Scientist: The target is a four helix bundle protein from Bacteroidota, possibly one domain of it: MKQVFDLEERMANYSALVLSFCDSIQKTYAGSTIANQLTRSGISVALNYAEAQSAESRKDFVHKMKISLKESRESYMCLRIISKSSLQKSDEMLLNLLKETNELISILVKSIETAKRNLENGNK

The starting nanobody, numbered sequentially along its chain, is: EVQLQASGGGLVQAGGSLRLSCAASRSISDFTVVGWYRQAPGKQRELVASILSDGLIIYPDSVKGRFAISRDNAENTVYLQMNSLKPEDTAVYYCNTWIYGQGDFWGQGTQVTVSS

The predicted pose of the binder on its target:
Amino acid sequence: MKQVFDLEERMANYSALVLSFCDSIQKTYAGSTIANQLTRSGISVALNYAEAQSAESRKDFVHKMKISLKESRESYMCLRIISKSSLQKSDEMLLNLLKETNELISILVKSIETAKRNLENGNK
Amino acid sequence: EVQLQASGGGLVQAGGSLRLSCAASRSISDFTVVGWYRQAPGKQRELVASILSDGLIIYPDSVKGRFAISRDNAENTVYLQMNSLKPEDTAVYYCNTWIYGQGDFWGQGTQVTVSS
């Protein structure tokens, strides 16, 4: 078996990076406002993904995964806003988060598509 | 497989301009992130400019307002226009792309030397 990729651990690490990045954002009214938004959404990515792994049905799994995806997309937009407002102090940390968020979105989209196909075929 | 070829470096007096080019072996519309990095002797490689597939552009403060990244999908080429050059811009400049699912690909460096 190829290396098992622990996506739950990857998302926890992502949320930790989001927290570190948010702590570094300029301490202005605008910076604090967007950092609070990004903190909430970035943590929610991992939390909802973890909840999905304990889902009681495939329909429940898809629902929780869609919430994680929604939060990932919200996090990506927050990062874009931070960049356009030049609120970040580390451009490389910002770029790394933009890359990782984009990857997580793609992974979640594919996972949801697979799970929805299985629902249509009557798998649970 | 992506191959990147950077060119356009050289010697220039302070206050001058240079335009770097990075030709890609395949369509740059497939690239999630393209960028320029530089490394001066004894220093760590640092980001100079980056453009994402959604059009977001990132510049560090040290080059903001002086450097401009762009891309030409028809020519499969990424550019770095460098204006108001300073001796501290002296470095080897590298182009890079990051592709979702595949990782980073680096070009060969091109030397930029800014004399006072």

Colleague: Every structure here is computed, and every verdict on binding comes from those models rather than from measurement.

Scientist: What does L56->Q in the binder's CDR2 do?

Colleague: The modelled interface deteriorates sharply. The leucine rests against the target's R80, S83, K84 and L98, whereas the glutamine mutant cannot be placed reliably. A polar amide may be a poor match for L98 and the hydrocarbon stems of R80 and K84. The starting design remains the baseline.

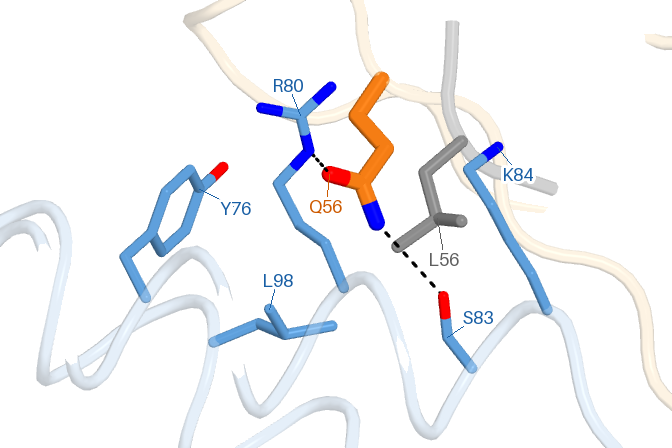
L56->Q near target Y76, R80, S83, K84 and L98, with the old side chain gray, the new one orange and target residues blue. Only one of the repeated predictions is pictured each time, with dashes for its possible hydrogen bonds; some don't hold up in repeat predictions, and the text doesn't count them.

Scientist: And Y100->F, in CDR3?

Colleague: It is predicted to be tolerated, with no real gain. Both rings lie against the target's E103 and S106, and phenylalanine also reaches I107. The hydroxyl seems dispensable in this design, but the baseline keeps tyrosine.

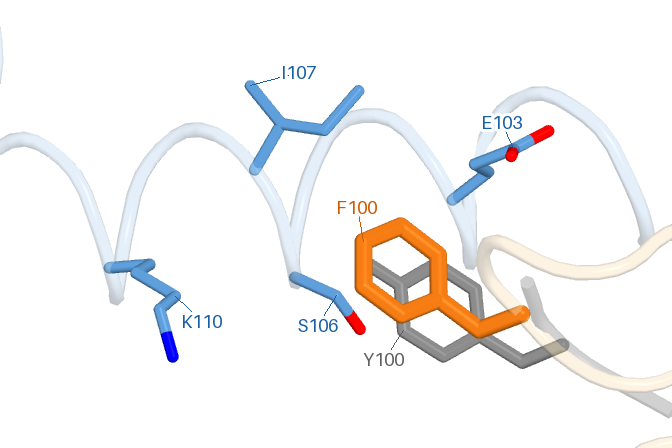
Y100->F beside target E103, S106, I107 and K110.

Scientist: How does T32->I in CDR1 fare?

Colleague: It is predicted to boost binding. Threonine only grazes the target's N102, while isoleucine settles against N102 and E103, and the binder's Y100 picks up target I107. The longer side chain probably fills space that threonine leaves open. This mutant becomes the baseline.

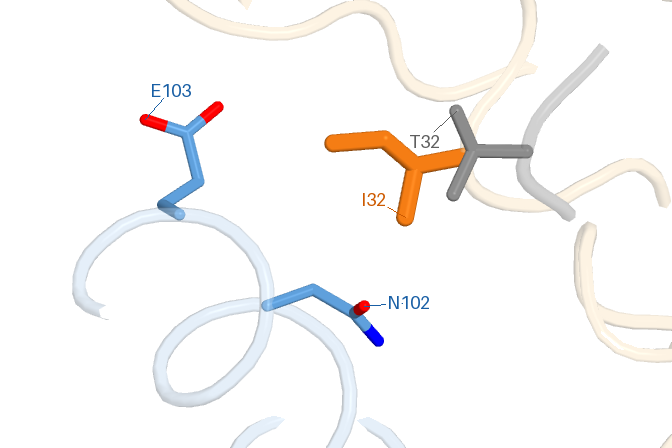
T32->I with target N102 and E103.

Scientist: What about W98->Q in CDR3?

Colleague: The modelled interface improves. Tryptophan leans on the target's K99 and E103; glutamine stays against K99 and hydrogen-bonds to both. An amide can donate and accept hydrogen bonds, which plausibly suits this oppositely charged pair. The binder's Y100 also trades target I107 for N102. Q98 joins I32 in the baseline.

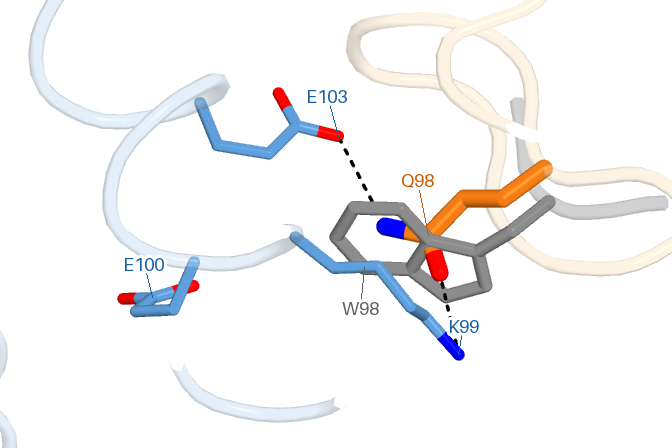
W98->Q among target K99, E100 and E103.

Scientist: Suppose that position then goes Q98->K.

Colleague: That is predicted to be severely damaging. Glutamine bonds to target K99 and E103, but lysine yields no dependable binding arrangement. Repulsion from K99 might outweigh any attraction to E103. Q98 stays.

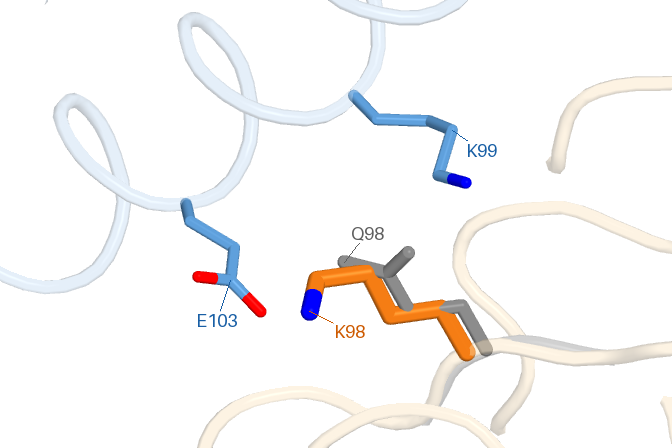
Q98->K next to target K99 and E103.

Scientist: What comes of S53->N in CDR2?

Colleague: This mutant is predicted to bind more tightly, and it becomes the baseline. Serine just brushes the target's N102, and asparagine brushes both N102 and Y76. Those light contacts explain little, but the binder's Y100 gains a hydrogen bond to N102, so the benefit may be indirect.

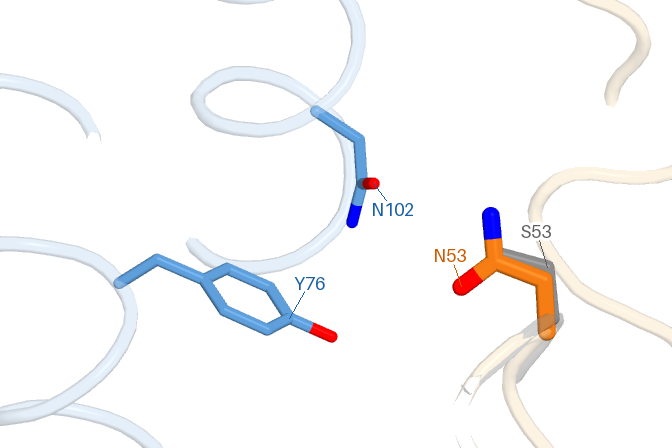
S53->N near target Y76 and N102.

Scientist: And Y100->E in CDR3?

Colleague: It is predicted to diminish binding greatly. Tyrosine covers the target's N102 and S106 and hydrogen-bonds to N102; glutamate touches and bonds to S106 alone. Target K99 also loses its contact with binder I32 and its hydrogen bond to Q98. Since phenylalanine is tolerated earlier, the ring probably matters, and a negative charge near target E103 may add to the cost. The baseline keeps Y100.

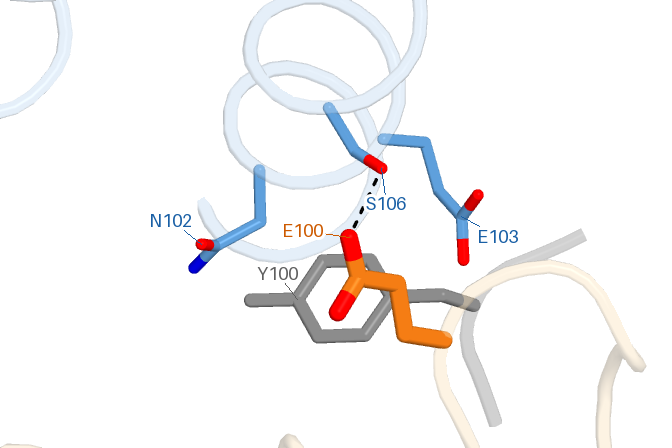
Y100->E with target N102, E103 and S106.

Scientist: What happens with D54->R and L56->G together in CDR2?

Colleague: The modelled interface deteriorates badly. Aspartate has a salt bridge to the target's R80 and a hydrogen bond to Y76, whereas arginine ends up near the like charge of K84. Leucine lies against target R80, S83 and L98, while glycine hardly reaches S90.

The binder shifts position: its Y37 and N96 bond to target K99, its I32 leaves K99 and E103 for Y76, and its I58 loses L94. Charge reversal and lost nonpolar bulk could both contribute, but this mutant cannot separate them. Neither is kept.

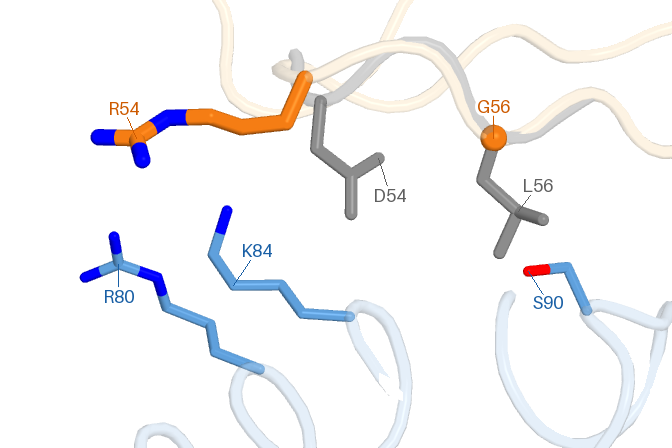
D54->R and L56->G with target R80, K84 and S90, the old binder laid onto the new pose.

Scientist: How about V33->S in CDR1?

Colleague: Predicted binding is essentially unchanged. Serine sits against the target's K99 as valine does, and binder L52 adds a contact with target L95. Either small side chain appears sufficient, and the baseline retains valine.

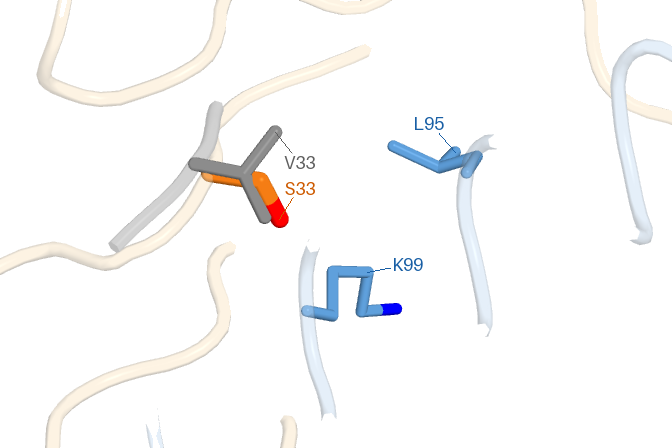
V33->S beside target L95 and K99.

Scientist: What does Q98->Y do in CDR3?

Colleague: The modelled interface holds about level. Tyrosine lies against target K99 and E103, keeping the hydrogen bond to E103 but not the one to K99. Binder V33 gains target L95, while I32 loses K99 and E103 and Y100 loses its bond to N102.

So a ring does fit here. What glutamine and tyrosine share, and tryptophan lacks in its model, is an uncharged side chain bonded to E103. The baseline stays with Q98.

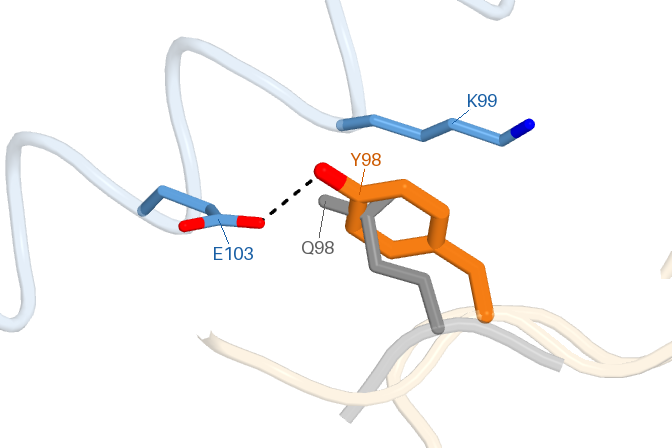
Q98->Y with target K99 and E103.

Scientist: And L52->N in CDR2?

Colleague: Much weaker binding is predicted. The binder's leucine meets the target's L98, and with asparagine no trustworthy pose emerges. This nonpolar spot likely offers an amide little in return for shedding its water. L52 remains.

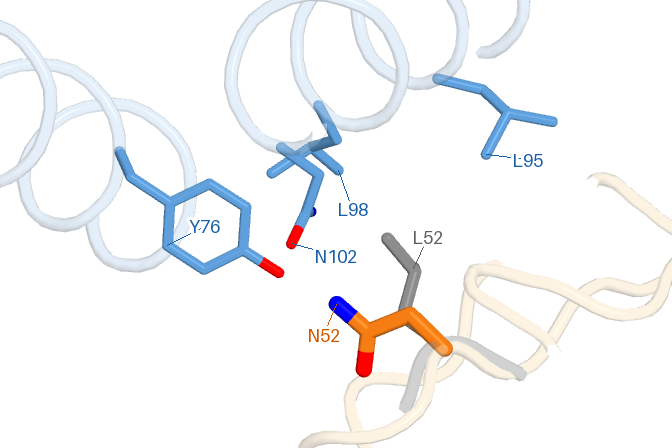
L52->N laid onto the earlier design's pose, near target Y76, L95, L98 and N102.

Scientist: What is the effect of I58->V, also in CDR2?

Colleague: It is predicted to diminish binding. Isoleucine spans the target's D91, L94 and L95, but valine retains only D91. With one carbon fewer, it apparently falls short of the two leucines. The baseline keeps I58.

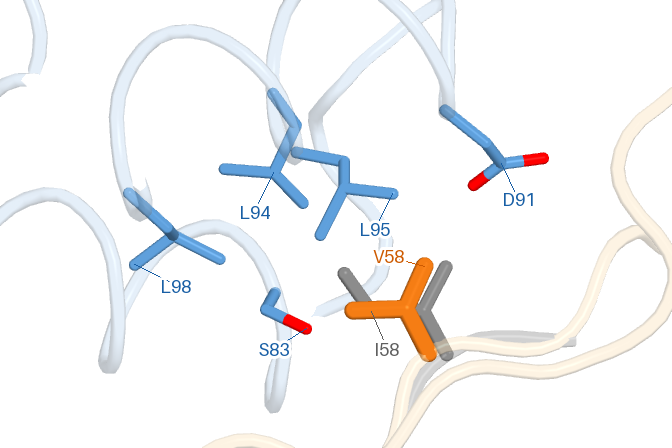
I58->V among target S83, D91, L94, L95 and L98.

Scientist: And its neighbor, Y59->N?

Colleague: That is predicted to be tolerated, without benefit. Both side chains merely skim the target's D91, so there is probably little to gain or lose. Tyrosine stays.

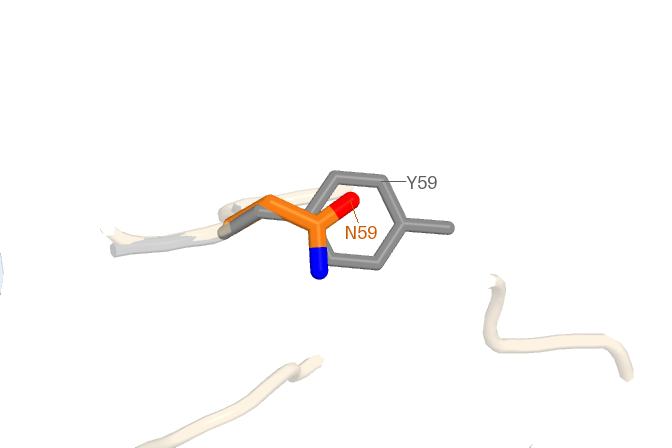
Y59->N, with no target residue close enough to be drawn.

Scientist: What about I32->F in CDR1?

Colleague: The prediction is for far weaker binding. Isoleucine fits against the target's K99, N102 and E103. Phenylalanine keeps K99 and N102 but leaves E103 and reaches Y76 and L98. Meanwhile binder D54 no longer nestles against Y76, L56 loses L98, and Q98 loses its hydrogen bond to K99. The ring seems to win its contacts at the expense of other binder residues. The baseline is unchanged.

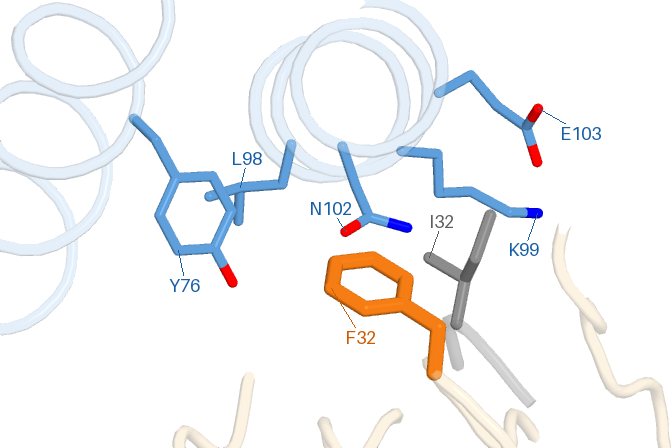
I32->F with target Y76, L98, K99, N102 and E103.

Scientist: And I32->V?

Colleague: The modelled interface deteriorates steeply. Of isoleucine's partners on the target, K99, N102 and E103, valine holds only N102. The hydrogen bonds from binder Q98 to K99 and from Y100 to N102 disappear too. Valine and the similarly sized threonine both look too short, and phenylalanine too bulky. I32 stays.

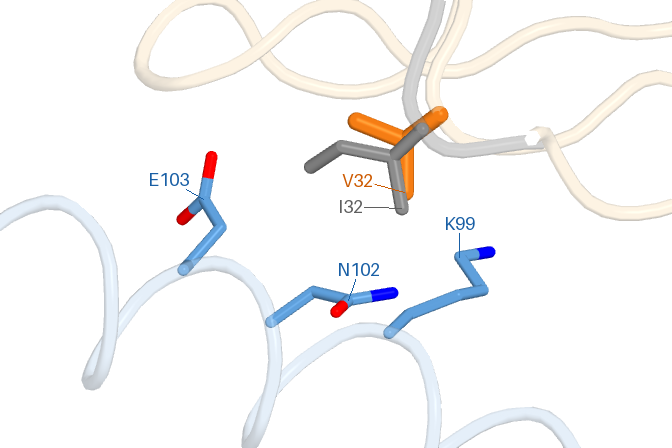
I32->V near target K99, N102 and E103.

Scientist: What do I99->L and D104->E do together in CDR3?

Colleague: The pair is predicted to be advantageous and enters the baseline. Leucine, like isoleucine, makes only glancing contact with the target's E103, and glutamate keeps aspartate's salt bridge to target K99. These contacts do not explain the gain, and neither substitution can be credited alone.

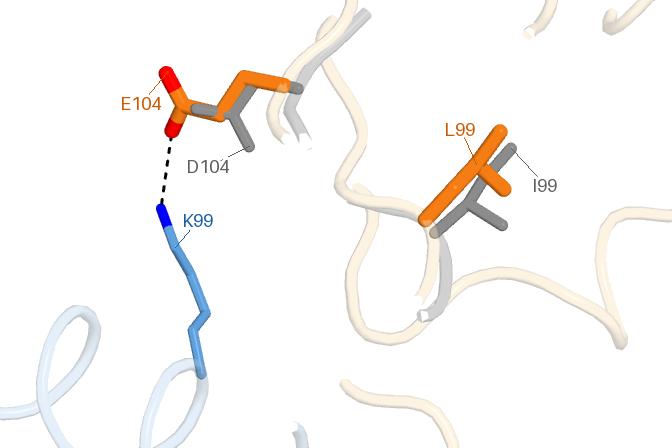
I99->L and D104->E with target K99.

Scientist: Which design is best overall?

Colleague: That mutant, carrying T32->I, W98->Q, S53->N, I99->L and D104->E. Its interface is modelled with confidence, and it is predicted to bind far more tightly than the starting design.

Its sequence is: EVQLQASGGGLVQAGGSLRLSCAASRSISDFIVVGWYRQAPGKQRELVASILNDGLIIYPDSVKGRFAISRDNAENTVYLQMNSLKPEDTAVYYCNTQLYGQGEFWGQGTQVTVSS

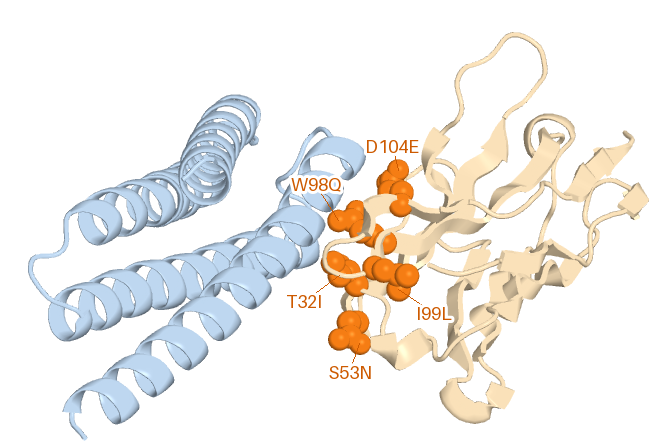
The whole final complex, target pale blue and binder pale orange, with side chains that differ from the start as orange spheres.

Scientist: So what does this target want from a binder?

Colleague: The predictions favor nonpolar side chains over the target's L94, L95 and L98: leucines at binder positions 52 and 56 and isoleucine at 58. Beside them, binder D54 pairs with target R80 and Y76, though it is never varied alone.

Along the target's K99, N102, E103 and S106, they favor isoleucine at binder position 32, an uncharged hydrogen-bonding residue such as glutamine or tyrosine at 98, and an aromatic ring at 100. An acidic residue at 104 pairs with target K99. Asparagine at 53 helps, perhaps indirectly, while 33 and 59 tolerate the substitutions tried.

They disfavor polar amides at binder positions 52 and 56, shorter side chains at 32 and 58, phenylalanine at 32, lysine at 98, glutamate at 100, and arginine at 54 combined with glycine at 56.